Engineer: The target is ribosome-binding factor A from Bacteroidota. What kind of site does it offer our 63-residue minibinder?

Analyst: A surface of beta strands bordered by helices and a loop, against which the binder lays two helices. Every structure and binding change discussed here is computed, not measured.

Engineer: The target sequence is: MYTKRQNKVSRMLQKEMALIFQSSGLSIRKEIMITVSLVRVSPDLSIAKVYLSIFAVGLEPLSSAAMEIKETALKEVNRHTIELRKKLAARVRNQLKAVPQIKFFLDDSIDYDENIENLINLK

The starting binder is: MSKELKRRFEEAMSALVNAIYALNGILAESEELAKEIRKARKDLEMVLYKVKKLEEKAEALSQ

Computed backbone of the complex, before any changes:
Amino acid sequence: MYTKRQNKVSRMLQKEMALIFQSSGLSIRKEIMITVSLVRVSPDLSIAKVYLSIFAVGLEPLSSAAMEIKETALKEVNRHTIELRKKLAARVRNQLKAVPQIKFFLDDSIDYDENIENLINLK
Amino acid sequence: MSKELKRRFEEAMSALVNAIYALNGILAESEELAKEIRKARKDLEMVLYKVKKLEEKAEALSQ
């Protein structure tokens, strides 16, 4: 369970990142659709994990070919992290004192990341 | 495949893309609800894939 402030900031960043992807042409290109599934902001609001849904329209979901396309698209998004964070900062400058660092992930990893943390804590 | 049939497939796929985007615009109040919305979005992606395969099948039959 996240704090009310974490949830409010996460919802704001989810909305603004979605608009940035749409306006930058990253949302749909070469039959690939990229959407923002979820944003998780750290308790101190310094890091935002942006989970992306990446869909290759012509490929069977969950196939090895679809996963390769998703990973390639994620690499492309990560190459634009500085630019994307700059656009985010311009959109939320009046609402946040500091814009968090941005890290992009496939939304396929949401449950996996939680399971890994749980396994580490078993010791 | 006829020009009209191809247009109908494109309209169906566009509607599915729009529905996927509309789900992305729902700002869930909890992470649990956000995960359920994600599951619904994934189902729509599967349907979109199936419609695309139907379009390909219709195109092949017109040859």

Each variant mutates the template, meaning the best binder so far. In the binder, Glu29 grazes target Arg11, while Glu31 rests on target Leu38 and forms a salt bridge with Arg40. What happens to binding in the E29D+E31Y variant?

Analyst: It is predicted to stay put, so the template stands. Asp29 has no lasting contact. Tyr31 still meets target Leu38 and hydrogen-bonds to Arg40, which may offset the lost salt bridge.

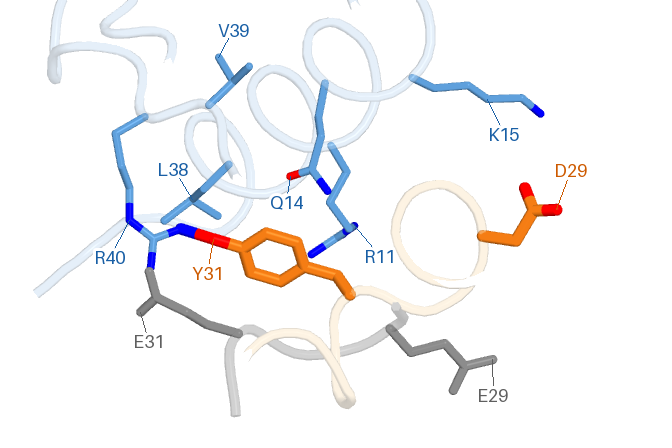
E29D+E31Y near target Arg11, Leu38 and Arg40, with the old binder overlaid on the new pose, old side chains gray, new ones orange and target residues blue. Dashes in these pictures mark polar contacts in a single prediction; the text follows the consensus of the predictions, so the two can differ.

Engineer: Binder Leu16 and Gly25, in the first helix, make no steady target contact. Does L16I+G25I undermine what the template already does well?

Analyst: No, it builds on it in the predictions and becomes the template. Ile25 reaches target Leu19, while Ile16 stays off the interface. Adding a nonpolar side chain where glycine had none plausibly helps, though neither mutation is tested alone.

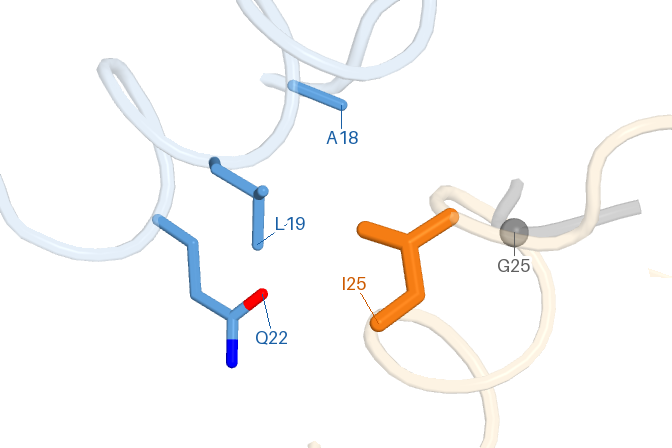
G25I beside target Ala18, Leu19 and Gln22.

Engineer: Binder Glu45, in the second helix, hydrogen-bonds to target Ser53 and lies against Phe55. Does E45I improve binding, or is it a liability?

Analyst: It's a predicted liability and is dropped. Ile45 still touches target Phe55, but its side chain cannot hydrogen-bond, and binder Lys42 also loses its bond to target Ser53. Nonpolar contact alone seems insufficient here.

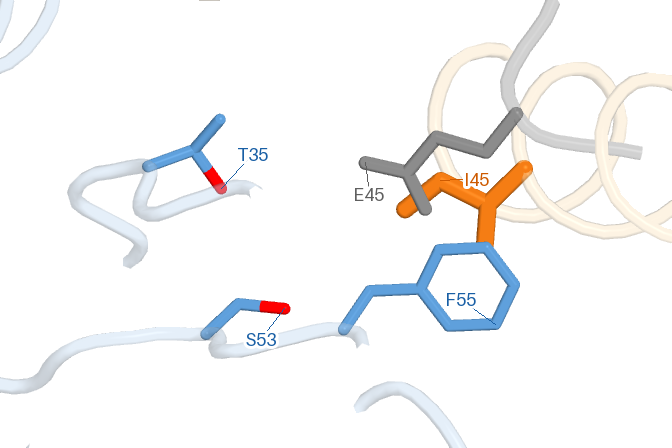
E45I beside target Thr35, Ser53 and Phe55.

Engineer: Binder Tyr21 covers target Gln22, Met33 and Thr35, while binder Arg41 just brushes target Val36 and Ser37. For Y21Q+R41V, what is the direction of any change in binding?

Analyst: Downward: predicted binding deteriorates, and the template stays. The variant cannot be placed reliably, so its contacts are unknown. Losing the broad aromatic ring may matter, but its effect cannot be separated from that of R41V.

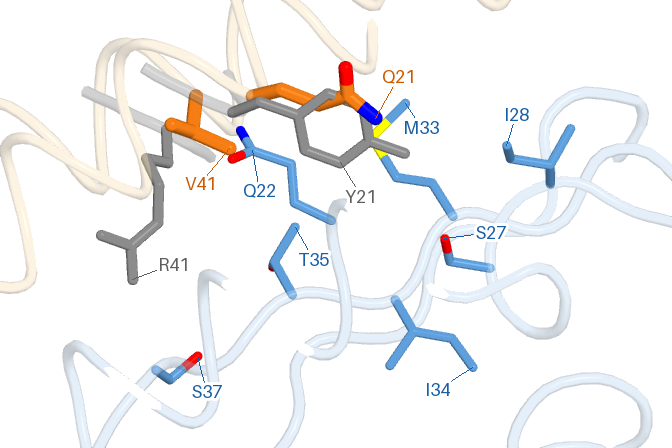
Y21Q+R41V with target Gln22, Met33, Thr35 and Ser37.

Engineer: Y21L+K42Y+E56Y replaces that same tyrosine. It also changes binder Lys42, which hydrogen-bonds to target Ser53 and pairs with Asp107, and binder Glu56, which has no steady partner. Does it tend to improve or spoil binding?

Analyst: It tends to spoil predicted binding badly and is discarded. No dependable pose emerges. Removing both an aromatic contact and a salt bridge could be responsible, but no single mutation can be blamed.

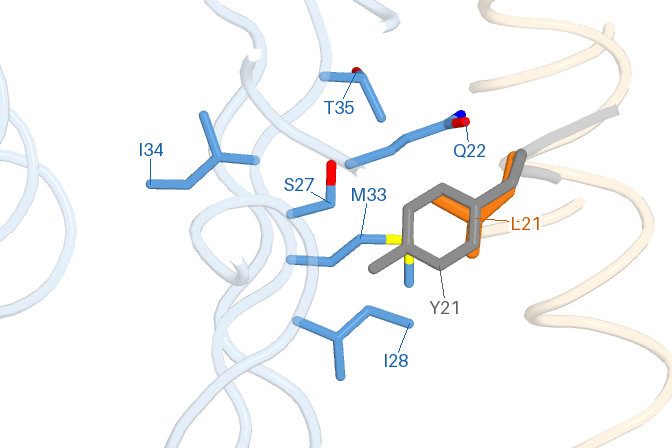
Y21L near target Gln22, Met33 and Thr35.

Engineer: E45K reverses the charge of the binder glutamate that touches target Ser53 and Phe55. Is this variant a stronger binder?

Analyst: No, it's predicted to be weaker and is not kept. Lys45 hydrogen-bonds to target Thr35 and Ser53 and still meets Phe55, but binder Lys42 loses its links to target Ser53 and Asp107. The two nearby positive charges may interfere with each other.

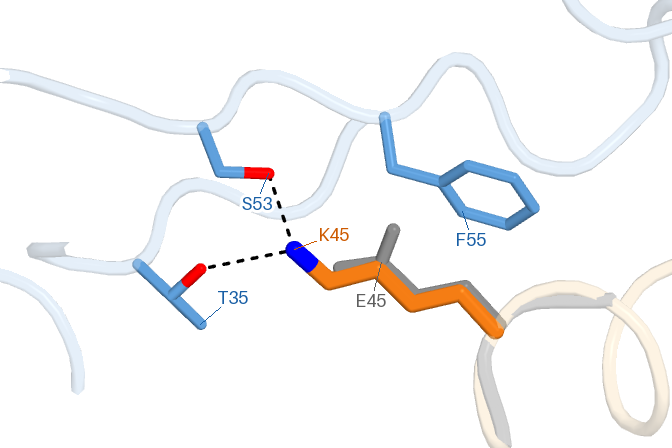
E45K beside target Thr35, Ser53 and Phe55.

Engineer: Binder Asn24 touches target Ala18 and Thr35 and hydrogen-bonds to the Val36 backbone. Binder Tyr49 lies along the target loop at Leu59, Glu60 and Pro61, while binder Glu56 is off the interface. What happens to binding with N24Y+Y49R+E56D?

Analyst: It is expected to fall sharply, so the template is unchanged. There is no trustworthy pose to inspect. Tyrosine may crowd the asparagine's place, and arginine may fit the loop less well than a flat ring, but both are inferences.

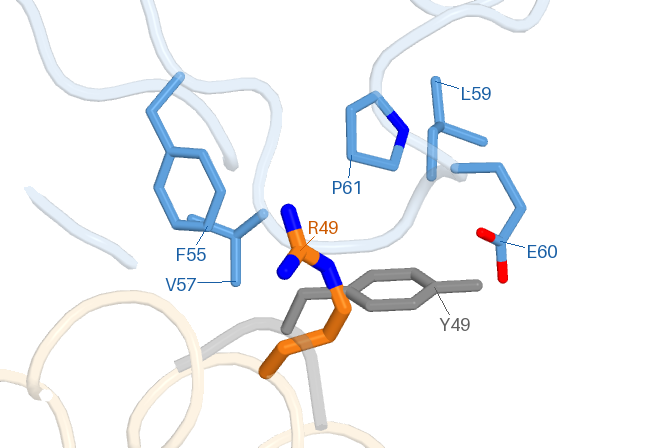
Y49R near target Leu59, Glu60 and Pro61.

Engineer: Binder Ile25 touches target Leu19, binder Lys42 links target Ser53 and Asp107, and binder Tyr49 covers that loop. Does I25Q+K42H+Y49I undermine what the template does well?

Analyst: Yes, it severely undermines modelled binding and is set aside. Its placement is too uncertain to read contacts from. Giving up a nonpolar side chain, a dependable positive charge and an aromatic ring may loosen several parts of the interface together.

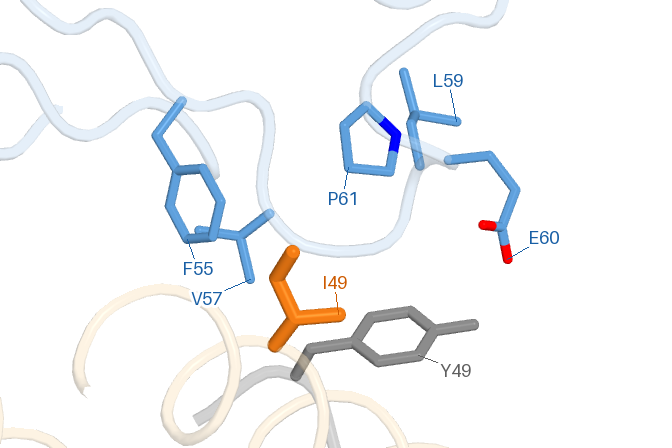
Y49I near target Leu59, Glu60 and Pro61.

Engineer: Binder Ser30 sits in the loop between the helices, without steady target contact. Does S30N improve binding, or is it a liability?

Analyst: It improves predicted binding and joins the template. Asn30 makes no steady contact either, but binder Ala28 now meets target Gln14 and Lys15, and binder Leu27 trades target Arg11 and Lys15 for Ser37. Asparagine often suits turns, so it may subtly reposition the end of the first helix.

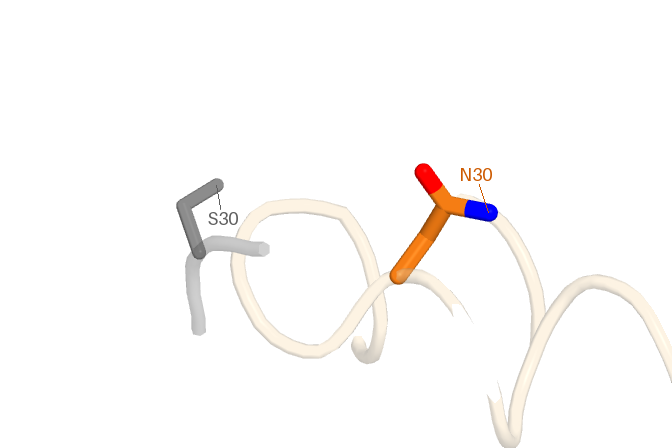
S30N with the old binder overlaid on the new pose and no target residue close enough to draw.

Engineer: Binder Asn24 now touches target Thr35 and still hydrogen-bonds to the Val36 backbone. For N24L, indicate the direction of any change in binding.

Analyst: Steeply downward in the predictions, so asparagine stays. Leu24 keeps the contact with target Thr35 but loses the backbone bond. Other contacts shuffle, with binder Tyr21 leaving target Met33 and reaching Phe21 and Ile34. Since leucine is similar in size, the polar amide is probably what matters.

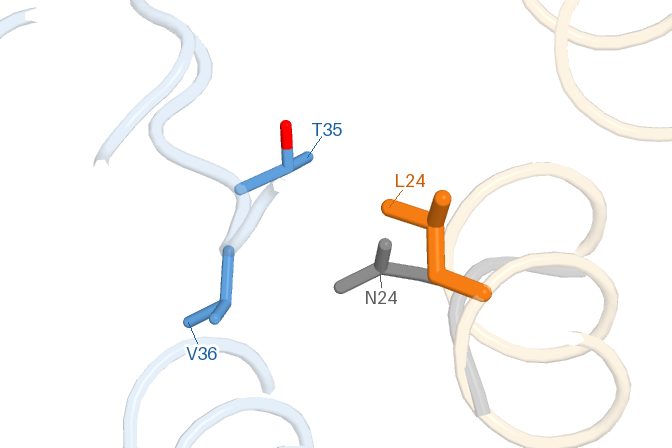
N24L beside target Thr35 and Val36, with the old binder overlaid on the new pose.

Engineer: Binder Val47, in the second helix, has no regular partner on the target. Does V47T tend to improve or spoil binding?

Analyst: It seems to do neither in the predictions, and the template keeps valine. Thr47 also stays off the interface, and its similar branched shape probably disturbs little.

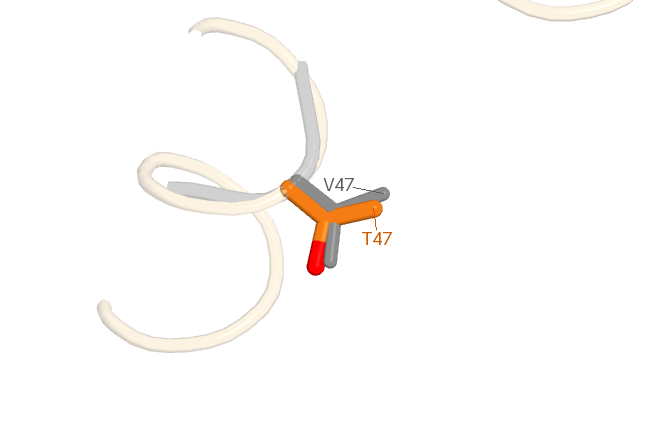
V47T, with no target residue close enough to draw.

Engineer: E45K comes up again, now on the template carrying Asn30, where binder Glu45 touches only target Phe55. Is this variant a stronger binder?

Analyst: No, it's predicted to be far weaker, so glutamate stays. Lys45 keeps target Phe55 and hydrogen-bonds to Ser53, while binder Tyr49 bonds to target Glu60 and binder Lys52 reaches target Glu31. However, binder Asn24 and Arg38 lose their bonds to the target backbone at Val36 and Ser37, and binder Leu27 leaves target Ser37. Lysine fares poorly on both templates, perhaps because accommodating it disrupts more valuable contacts elsewhere.

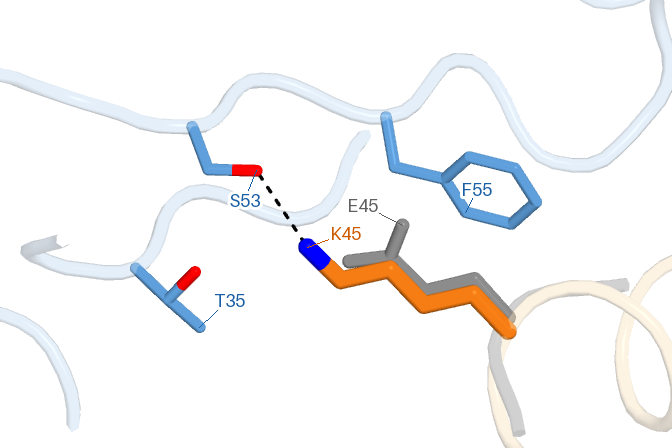
E45K beside target Thr35, Ser53 and Phe55.

Engineer: Binder Val17 touches target Met33, and binder Val47 is off the interface. In this template, binder Arg41 rests on target Thr35, hydrogen-bonds to Thr35, Ser37 and the Val36 backbone, and pairs with Asp107. What happens to binding in the V17T+R41M+V47T variant?

Analyst: It is predicted to go up, and all three mutations enter the template. Thr17 still touches target Met33, Met41 lies against target Thr35, and binder Ile25 gains target Lys15. V47T alone is neutral, which points to V17T, R41M or both. Methionine may avoid the cost of burying a charge, though the contacts alone don't explain the gain.

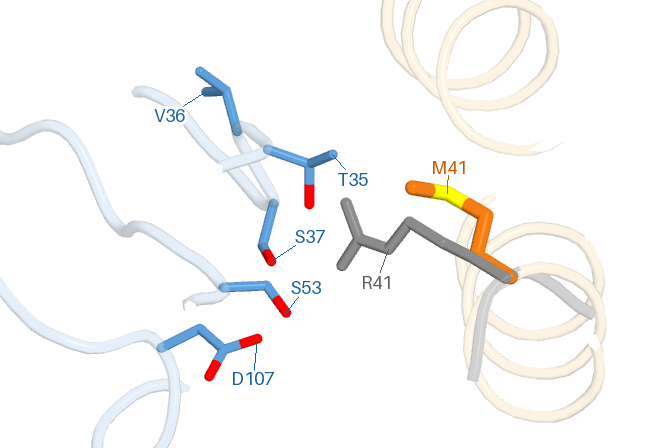
R41M among target Thr35, Val36, Ser37 and Asp107.

Engineer: Binder Ile25 now nestles against target Lys15, Ala18 and Leu19. Does I25V undermine that fit?

Analyst: No, predicted binding keeps pace, and the template retains isoleucine. The shorter Val25 loses target Ala18 but holds Lys15 and Leu19, which apparently suffices.

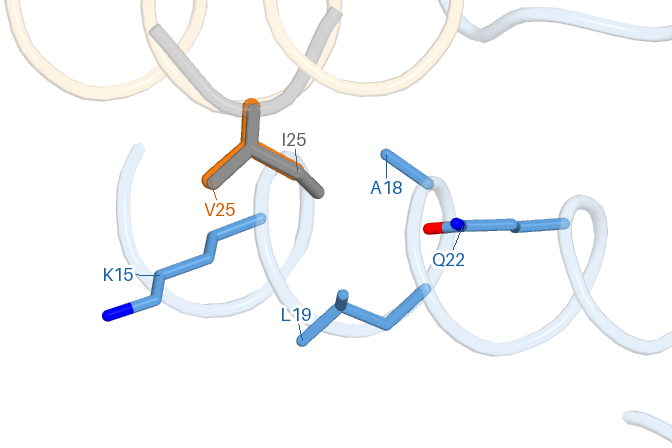
I25V beside target Lys15, Ala18 and Leu19.

Engineer: Binder Glu45 still touches only target Phe55, while binder Leu48 spans target Phe55 and Val57. Does E45L+L48F improve binding, or is it a liability?

Analyst: It's a liability for computed binding and is rejected. Leu45 keeps target Phe55, but Phe48 touches only target Val57. Binder Tyr49 loses target Gly58, and binder Lys52 loses target Val57. The larger ring may disturb the fit along the loop, and losing glutamate may also contribute.

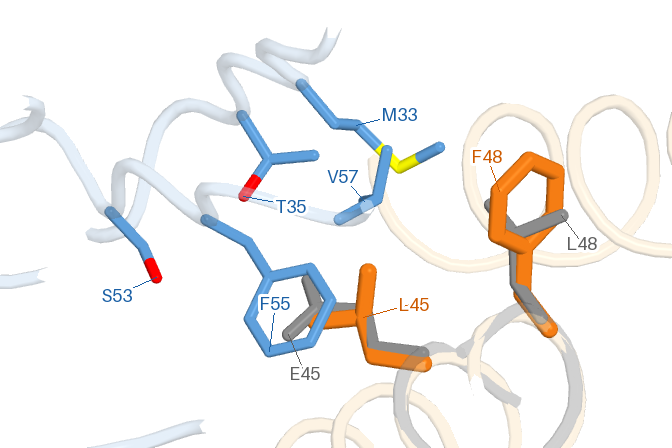
E45L+L48F near target Ser53, Phe55 and Val57.

Engineer: Binder Asn24 holds target Thr35 and the Val36 backbone, binder Leu27 touches target Ser37, and binder Lys35 has no steady contact. Which way, if any, does binding move with N24R+L27Y+K35R?

Analyst: Downward: predicted binding deteriorates greatly, and the template stands. No reliable pose is available. Losing the asparagine's backbone bond would fit the N24L result, although the other mutations may add to the damage.

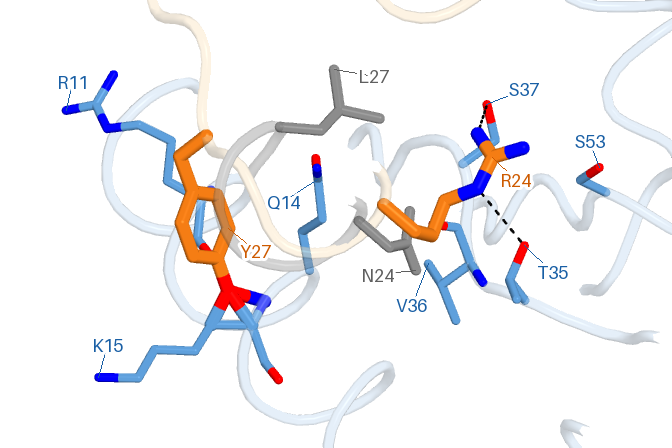
N24R+L27Y near target Gln14, Thr35, Val36 and Ser37.

Engineer: Binder Leu27 touches target Ser37, binder Ala28 meets target Gln14 and Lys15, and binder Arg38 hydrogen-bonds to the target's Ser37 backbone. Does L27N+A28G+R38Y tend to improve or spoil binding?

Analyst: It tends to spoil predicted binding and is not adopted. Tyr38 hydrogen-bonds to target Asp107 and Asn115 and touches Ile116, while binder Lys35 gains a salt bridge to target Glu117. However, Asn27 and Gly28 only skim the target. The new contacts may not repay the lost packing, and glycine may destabilize the helix.

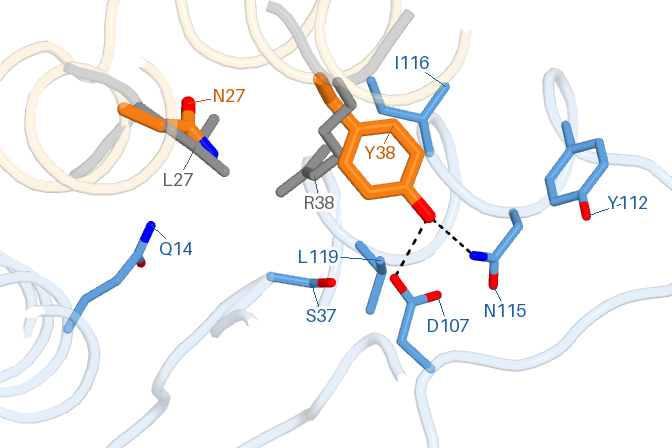
L27N+R38Y with target Gln14, Ser37, Asp107, Asn115 and Ile116.

Engineer: Which design comes out best overall?

Analyst: The one carrying L16I+V17T+G25I+S30N+R41M+V47T. It is predicted to bind far better than the starting design, with a confidently modelled interface. Its sequence is: MSKELKRRFEEAMSAITNAIYALNIILAENEELAKEIRKAMKDLEMTLYKVKKLEEKAEALSQ

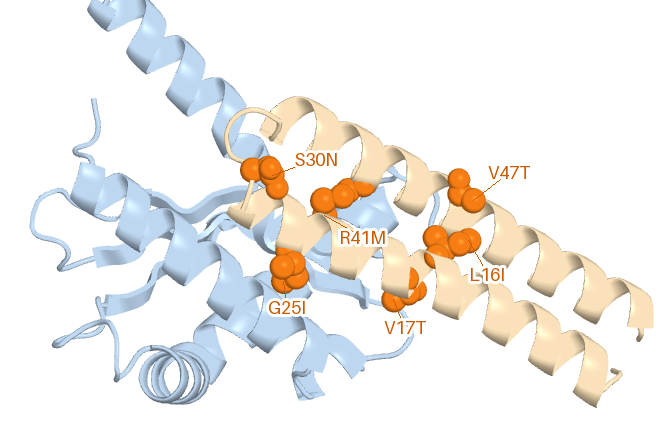
The whole final complex, with the target pale blue, the binder pale orange and side chains that differ from the start as orange spheres.

Engineer: What does this target want from a binder?

Analyst: The predictions favor close packing around a precisely placed polar anchor. The clearest case is binder Asn24, whose amide meets the backbone of target Val36. Nearby, they favor a branched nonpolar residue at binder position 25, isoleucine or valine, against target Lys15 and Leu19. Asparagine at binder position 30 seems to help indirectly. Glutamate is preferred at binder position 45, beside target Phe55, while methionine serves at binder position 41, against target Thr35.

Combined mutations give less certain support for keeping binder Tyr21 over target Met33 and Thr35, binder Lys42 at target Ser53, and binder Leu48 and Tyr49 along the target loop. The same holds for binder Leu27, Ala28 and Arg38. The predictions argue against replacing Asn24, putting a positive or purely nonpolar side chain at position 45, or giving up several established contacts at once.